# Nanobody substitutions against a thioesterase domain-containing protein

The target is a thioesterase domain-containing protein from unclassified Betaproteobacteria. The site combines a hydrophobic patch on a helix with neighbouring strands and loops.

Target sequence: MQGGMARSLGVRLISLTKKKVVAEMPIKPMHLNRAGRVNGGAIMAFADAVGAAGAVFNLPPGHRSGTIESKSNFFAAGKGPVLKAVSIPLHIGRTTSVWQTTIKNVDGGVAAIVTQTQIVIPAKSPGR

The binder is a 112-residue nanobody, numbered sequentially rather than by an antibody scheme.

Starting sequence: EVQLVESGGGLVQAGGSLRLSCVASGITLGDGLTAWYRQPPGNERDWVATIFYGFAAYADSVKGRFTVSRDNAKNTLYLQMNSLEPEDTATYYCWDYNSQIWGQGTLVTVSS

Here is the predicted structure of the unmutated complex.
Amino acid sequence: MQGGMARSLGVRLISLTKKKVVAEMPIKPMHLNRAGRVNGGAIMAFADAVGAAGAVFNLPPGHRSGTIESKSNFFAAGKGPVLKAVSIPLHIGRTTSVWQTTIKNVDGGVAAIVTQTQIVIPAKSPGR
Amino acid sequence: EVQLVESGGGLVQAGGSLRLSCVASGITLGDGLTAWYRQPPGNERDWVATIFYGFAAYADSVKGRFTVSRDNAKNTLYLQMNSLEPEDTATYYCWDYNSQIWGQGTLVTVSS
Repeated sequence: MQGGMARSLGVRLISLTKKKVVAEMPIKPMHLNRAGRVNGGAIMAFADAVGAAGAVFNLPPGHRSGTIESKSNFFAAGKGPVLKAVSIPLHIGRTTSVWQTTIKNVDGGVAAIVTQTQIVIPAKSPGR
Repeated sequence: EVQLVESGGGLVQAGGSLRLSCVASGITLGDGLTAWYRQPPGNERDWVATIFYGFAAYADSVKGRFTVSRDNAKNTLYLQMNSLEPEDTATYYCWDYNSQIWGQGTLVTVSS
């Protein structure tokens, strides 16, 4: 589910299947820290949106998901002109799913790996 | 009021085609996740097809025969059903993830 943050960040889905999500984030000045490198928080938000899309695409009806854990390991600076994300499920279960998102620079170098756990819960009837 | 209203169901002979529509009101479908499910008589609802950001996925039983699509200008989800088989007989429902709402359903009966 793409909320206002993912749209504001310029996240673009490239491919979406039950077992793989591919996305890009073209780098804009708003993504950069003072050193001119991509802000770690922007990378975390990008990875969250990509993994969450995978989780949502796999939900049974009448259910919703939410992130209960997300861990990012940063290996290199993110840099322009675009970051590419690939997210795959490590686990899709009845009550949880786990998604690993790898963020790469255009040169193929890994900037970050993010693993997130999504809880799968029945949707209450909050507004029907 | 948020509503999803299915239409286009009916009686069709095996091998025939139908196009189902699901018109949303009170919400915008956009690039959100919307899906078709079906409930055969006396059975649980089974997943048929999902569309999300313009990407589609299908149950194995309908791949190659059914196509899900969405027209955002009309705020409408479609299911094109070709090469219908008697086993496709069911009430078809649309479901929208963001609103968590089901439609009322439209009956499809495929006769041999």

Every structure and binding effect here comes from computation, not measurement.

In the starting model, the binder's CDR1 and CDR2 loops cover target Val56 and Phe57, and CDR2 also lies along the target strand from Leu13 to Leu16. CDR3 reaches target His63 and Arg64, while the framework meets target Lys18 and Pro61. Each candidate is made from, and compared with, the incumbent, meaning the best design so far.

## Serine in place of Leu33

Q: Does serine in place of Leu33 in CDR1 hurt or help binding?

A: It is predicted to hurt. Leucine rests against target Val56 and Phe57, whereas serine only grazes Val56. Contacts elsewhere are both gained and lost, but poorer coverage of this hydrophobic patch is the likely cost.

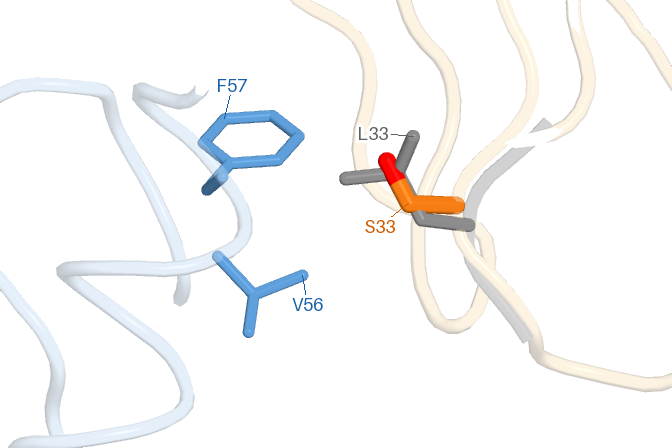
Serine in place of Leu33 beside target Val56 and Phe57, with the old side chain gray, the new one orange and target residues blue. Here and below, any dashes link polar atoms that lie close in one sampled model; only those that persist from model to model count as bonds in the text.

## Isoleucine in place of Thr50

Q: What does isoleucine in place of Thr50 in CDR2 do to target engagement?

A: Much weaker engagement is predicted. Threonine contacts target Phe57, but the candidate cannot be placed reliably. The position may disfavor a larger branched side chain with no polar group.

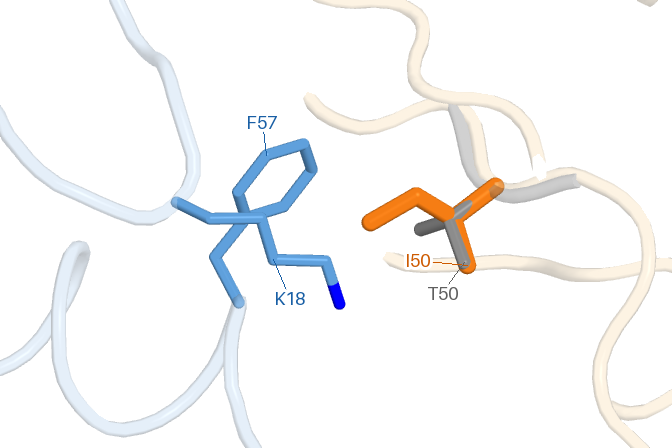
Isoleucine in place of Thr50, overlaid on the incumbent's pose near target Lys18 and Phe57.

## Valine in place of Tyr53, serine in place of Asn98

Q: Do valine in place of Tyr53 in CDR2 and serine in place of Asn98 in CDR3 enhance affinity over the incumbent?

A: No, predicted affinity is greatly diminished. Tyrosine lies against target Gln2 and Leu13 and hydrogen-bonds to the Gln2 backbone, while asparagine brushes target Met1. No dependable pose emerges. Losing the ring is a plausible cause, but the two effects cannot be separated.

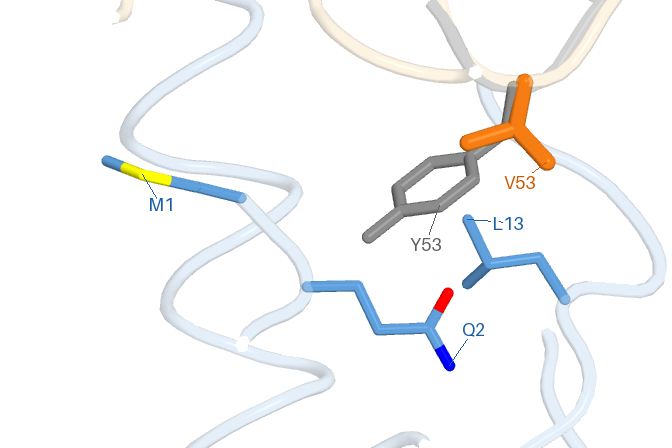
Valine in place of Tyr53, overlaid on the incumbent's pose near target Met1, Gln2 and Leu13.

## Serine in place of Phe55, phenylalanine in place of Ile101

Q: Do serine in place of Phe55 in CDR2 and phenylalanine in place of Ile101 in CDR3 hurt or help?

A: They hurt modelled binding. Phe55 spans the target strand from Leu13 to Leu16, while serine reaches only Leu16. Unlike isoleucine, the new Phe101 meets target Pro126, which apparently does not make up the difference.

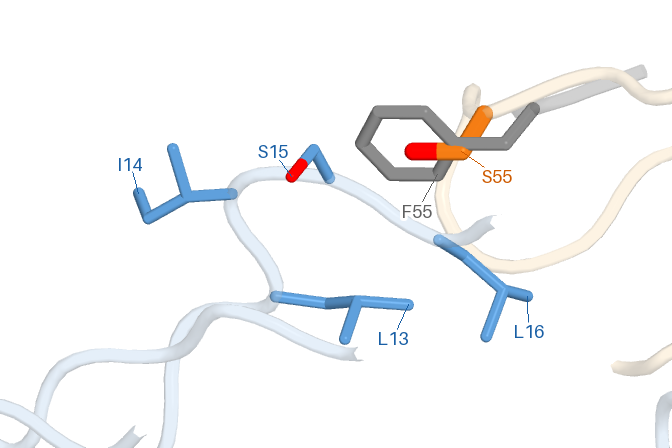
Serine in place of Phe55 beside target Leu13 through Leu16.

## Tryptophan in place of Asn98

Q: How does tryptophan in place of Asn98 in CDR3 affect engagement?

A: It is expected to be far weaker. Asparagine only skims target Met1, yet the tryptophan candidate has no convincing binding geometry. Its bulk might crowd the interface or disturb the loop.

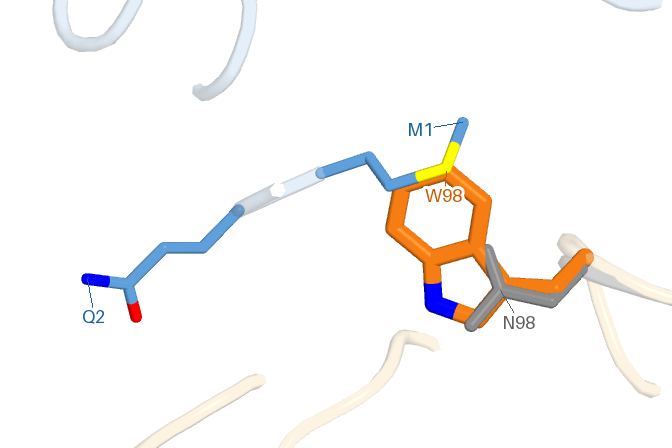
Tryptophan in place of Asn98, overlaid on the incumbent's pose near target Met1 and Gln2.

## Tryptophan in place of Tyr53, glutamate in place of Gln100

Q: Is affinity enhanced by tryptophan in place of Tyr53 in CDR2 and glutamate in place of Gln100 in CDR3?

A: No, computed affinity is diminished. Tryptophan contacts target Ala6 and Leu13 but loses the hydrogen bond to Gln2. Glutamate forms a salt bridge with target Arg64, giving up glutamine's bond to the His63 backbone and its contact with Ala123. The new charge pair seems not to repay these losses.

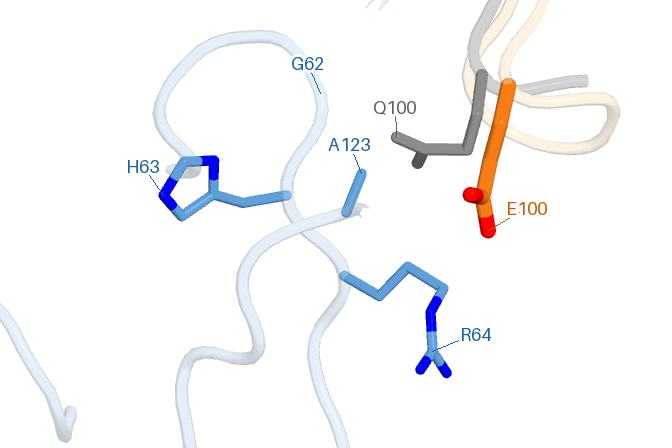
Glutamate in place of Gln100 beside target Gly62, His63, Arg64 and Ala123.

## Tryptophan in place of Phe55, methionine in place of Ala56

Q: Do tryptophan in place of Phe55 and methionine in place of Ala56, both in CDR2, hurt or help?

A: They are predicted to hurt badly. Tryptophan keeps target Ile14 through Leu16 but loses Leu13, and methionine lacks alanine's faint contact with target Phe57. Enlarging adjacent residues may strain the loop, though these modest contact changes do not explain so large a drop.

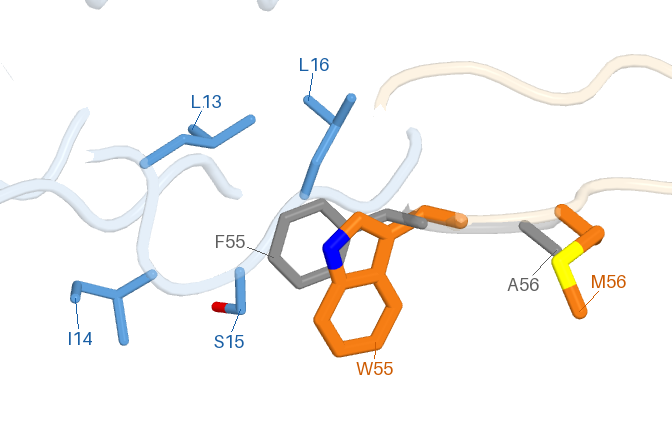
Tryptophan in place of Phe55 and methionine in place of Ala56, with target Leu13 through Leu16.

## Glutamate in place of Leu33

Q: What follows for engagement from glutamate in place of Leu33 in CDR1?

A: The prediction is much weaker engagement. Leucine covers target Val56 and Phe57, and without it this candidate finds no reliable pose. Burying a charge against nonpolar side chains is costly, and together with the serine result this suggests a need for hydrophobic character.

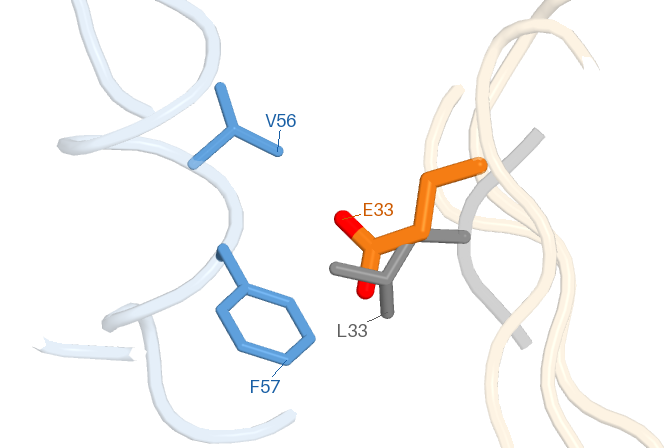
Glutamate in place of Leu33 with target Val56 and Phe57.

## Phenylalanine in place of Tyr53

Q: Does phenylalanine in place of Tyr53 in CDR2 enhance affinity?

A: No, predicted affinity is comparable, and the incumbent stays. The ring still lies against target Gln2 and Leu13 and adds Met1, although the hydrogen bond disappears with the hydroxyl. The ring therefore seems to matter more than that bond.

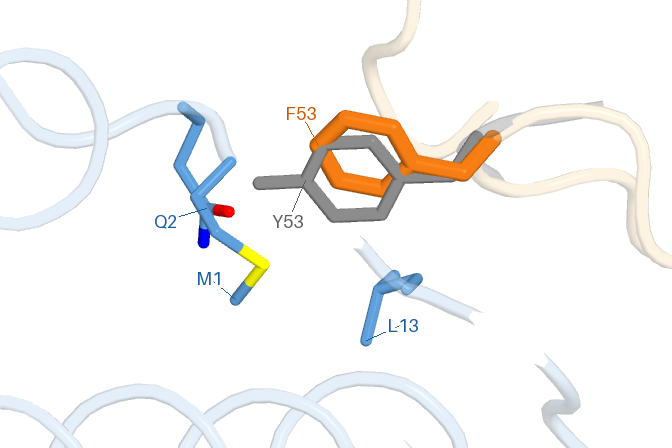
Phenylalanine in place of Tyr53 beside target Met1, Gln2 and Leu13.

## Valine in place of Ala56, phenylalanine in place of Tyr97

Q: Do valine in place of Ala56 in CDR2 and phenylalanine in place of Tyr97 in CDR3 hurt or help?

A: They hurt computed binding. Valine, like alanine, hardly reaches target Phe57. Phenylalanine keeps target Val56, Leu59 and Arg64 but loses Met1. Binder Gln100 also loses its bond to the target His63 backbone, so the cost may be indirect.

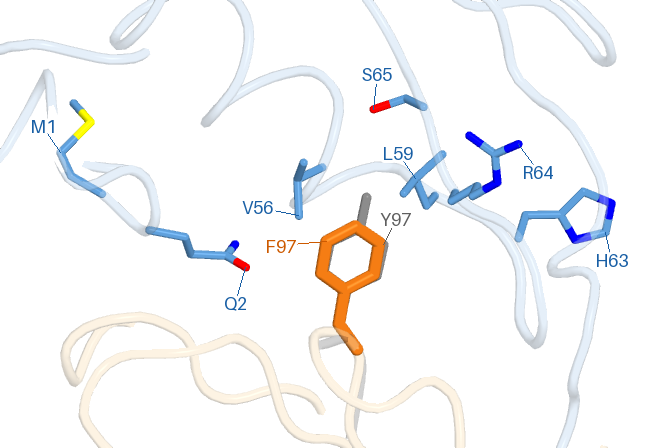
Phenylalanine in place of Tyr97 among target residues including Met1, Val56, Leu59, His63 and Arg64.

## Arginine in place of Asn98, proline in place of Ser99

Q: How does engagement respond to arginine in place of Asn98 and proline in place of Ser99 in CDR3?

A: It is predicted to weaken. Asparagine's light touch on target Met1 disappears, and proline, like serine, makes no lasting contact. Binder Gln100 actually gains a hydrogen bond to the target Gly62 backbone, so the contacts leave this result unexplained.

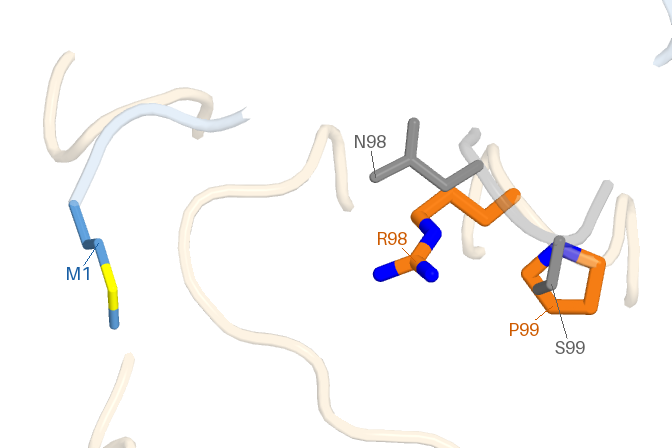
Arginine in place of Asn98 and proline in place of Ser99, with target Met1.

## Proline in place of Ile101

Q: Does proline in place of Ile101 in CDR3 enhance affinity?

A: No, modelled affinity falls sharply. Neither residue holds a contact with the target, but the pose shifts. Binder Gln100 loses its bond to target His63, and binder Trp102 leaves target Pro61. Proline's restricted backbone probably displaces these neighbours.

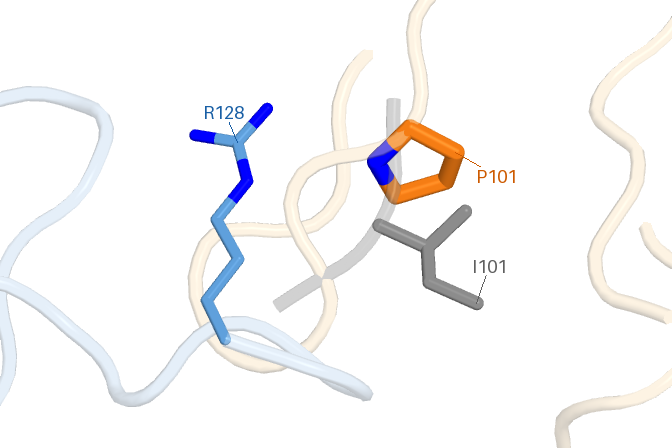
Proline in place of Ile101 with target Arg128.

## Arginine in place of Gln100

Q: Does arginine in place of Gln100 in CDR3 hurt or help?

A: It is expected to hurt binding severely. Glutamine's bond to target His63 and contact with Ala123 vanish, arginine finds no stable partner, and the binder sits differently. Repulsion from target Arg64 may contribute.

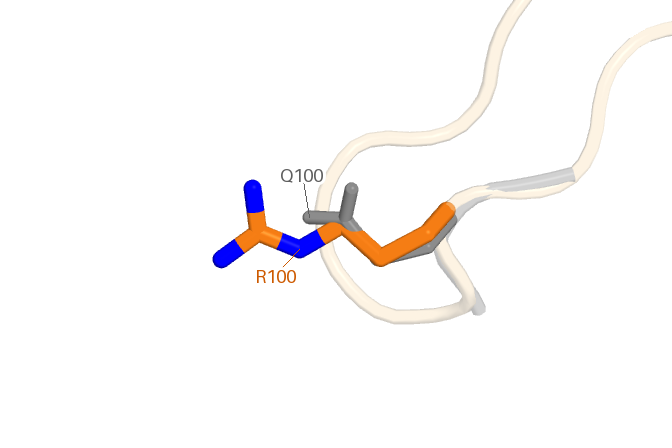
Arginine in place of Gln100, with the incumbent overlaid on the candidate's pose and no target residue close enough to draw.

## Tryptophan in place of Tyr53, glycine in place of Gln100

Q: What happens to engagement when the binder has tryptophan in place of Tyr53 and glycine in place of Gln100?

A: Weaker engagement is predicted. Tryptophan retains target Leu13 but not Gln2, and glycine gives up target His63 and Ala123. Either loss could be responsible, since neither substitution is tested alone.

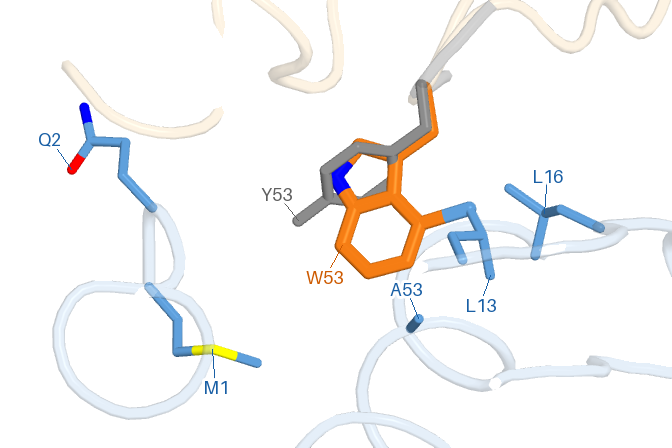
Tryptophan in place of Tyr53 near target Met1, Gln2, Leu13, Leu16 and Ala53.

## Asparagine in place of Asp31, glutamine in place of Tyr97

Q: Is affinity enhanced by asparagine in place of Asp31 in CDR1 and glutamine in place of Tyr97 in CDR3?

A: Yes, predicted affinity is enhanced, and both substitutions pass into the new incumbent. Glutamine trades tyrosine's contacts with target Met1, Val56, Leu59 and Arg64 for a hydrogen bond to the His63 backbone. Binder Trp95 and Gln100 now reach target Gly62, and binder Ala57 meets target Lys18.

A slimmer polar side chain may let CDR3 settle against the target backbone. Binder position 31 has no persistent contact before or after, but removing its charge could also contribute, so the credit belongs to the pair.

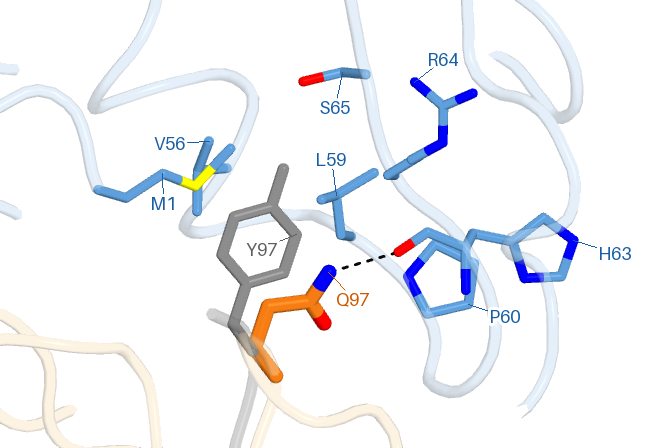
Glutamine in place of Tyr97 among target residues including Met1, Val56, Leu59, His63 and Arg64.

## Tryptophan in place of Phe55, glutamine in place of Ser99

Q: Do tryptophan in place of Phe55 in CDR2 and glutamine in place of Ser99 in CDR3 hurt or help?

A: They hurt predicted binding. Tryptophan covers the same target stretch as phenylalanine, Leu13 through Leu16, and glutamine loses only the incumbent serine's glancing contact with target Pro126. The contacts offer little explanation.

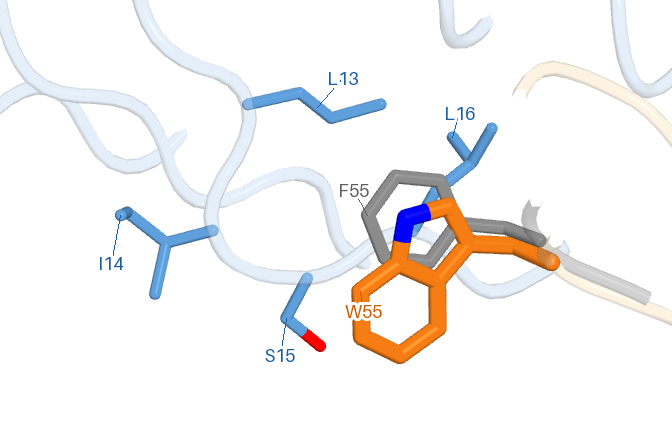
Tryptophan in place of Phe55 beside target Leu13 through Leu16.

## Glutamate in place of Thr50

Q: What does glutamate in place of Thr50 in CDR2 do to engagement?

A: Stronger engagement is predicted, and this candidate becomes the incumbent. Glutamate preserves the contact with target Phe57 and adds a salt bridge to target Lys18. Its methylene groups can plausibly lie against the ring while its carboxylate pairs with the lysine, something isoleucine cannot offer.

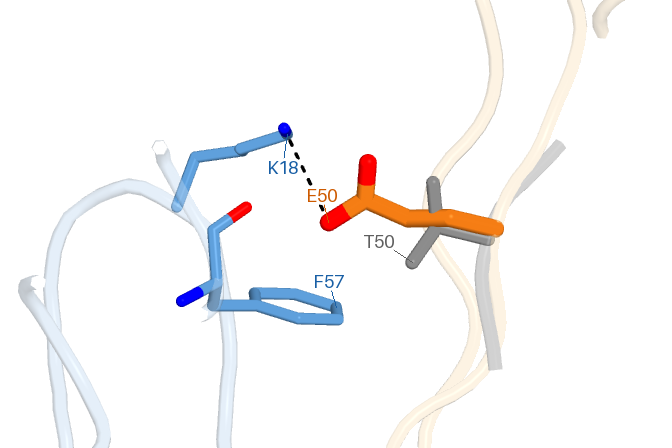
Glutamate in place of Thr50 beside target Lys18 and Phe57.

## What the target wants from a binder

The best design carries asparagine in place of Asp31, glutamate in place of Thr50 and glutamine in place of Tyr97. It is predicted to bind far better than the starting design, with a confidently modelled interface in which binder Asn31 now touches target Gln2.

Final sequence: EVQLVESGGGLVQAGGSLRLSCVASGITLGNGLTAWYRQPPGNERDWVAEIFYGFAAYADSVKGRFTVSRDNAKNTLYLQMNSLEPEDTATYYCWDQNSQIWGQGTLVTVSS

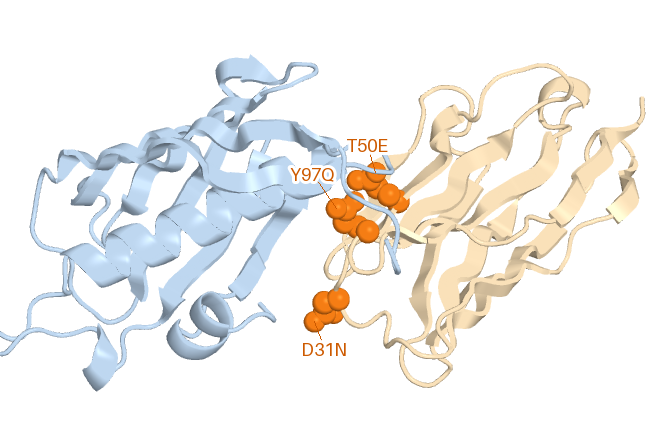
The final complex, with the target pale blue, the binder pale orange and the substituted side chains as orange spheres.

The predictions favor a hydrophobic centre, with binder Leu33 and Phe52 covering target Val56 and Phe57, and binder Phe55 lying along target Leu13 through Leu16. Binder position 53 suits tyrosine or phenylalanine. In the framework, Tyr37 and Trp102 meet target Pro61 and Trp47 meets target Lys18, although these positions, like Phe52, are never varied.

Around that centre, they favor polar groups with specific partners: binder Glu50 pairs with target Lys18, and binder Gln97 and Gln100 hydrogen-bond to the target His63 backbone. The support for Gln97 comes only in combination with Asn31.

They argue against serine or glutamate at binder position 33, isoleucine at 50, tryptophan at 98, arginine at 100 and proline at 101. Tryptophan at 53 or 55 also looks unpromising, though it always appears alongside another substitution. Even CDR3 residues with little target contact deserve caution, since they may position the neighbours that carry the interface.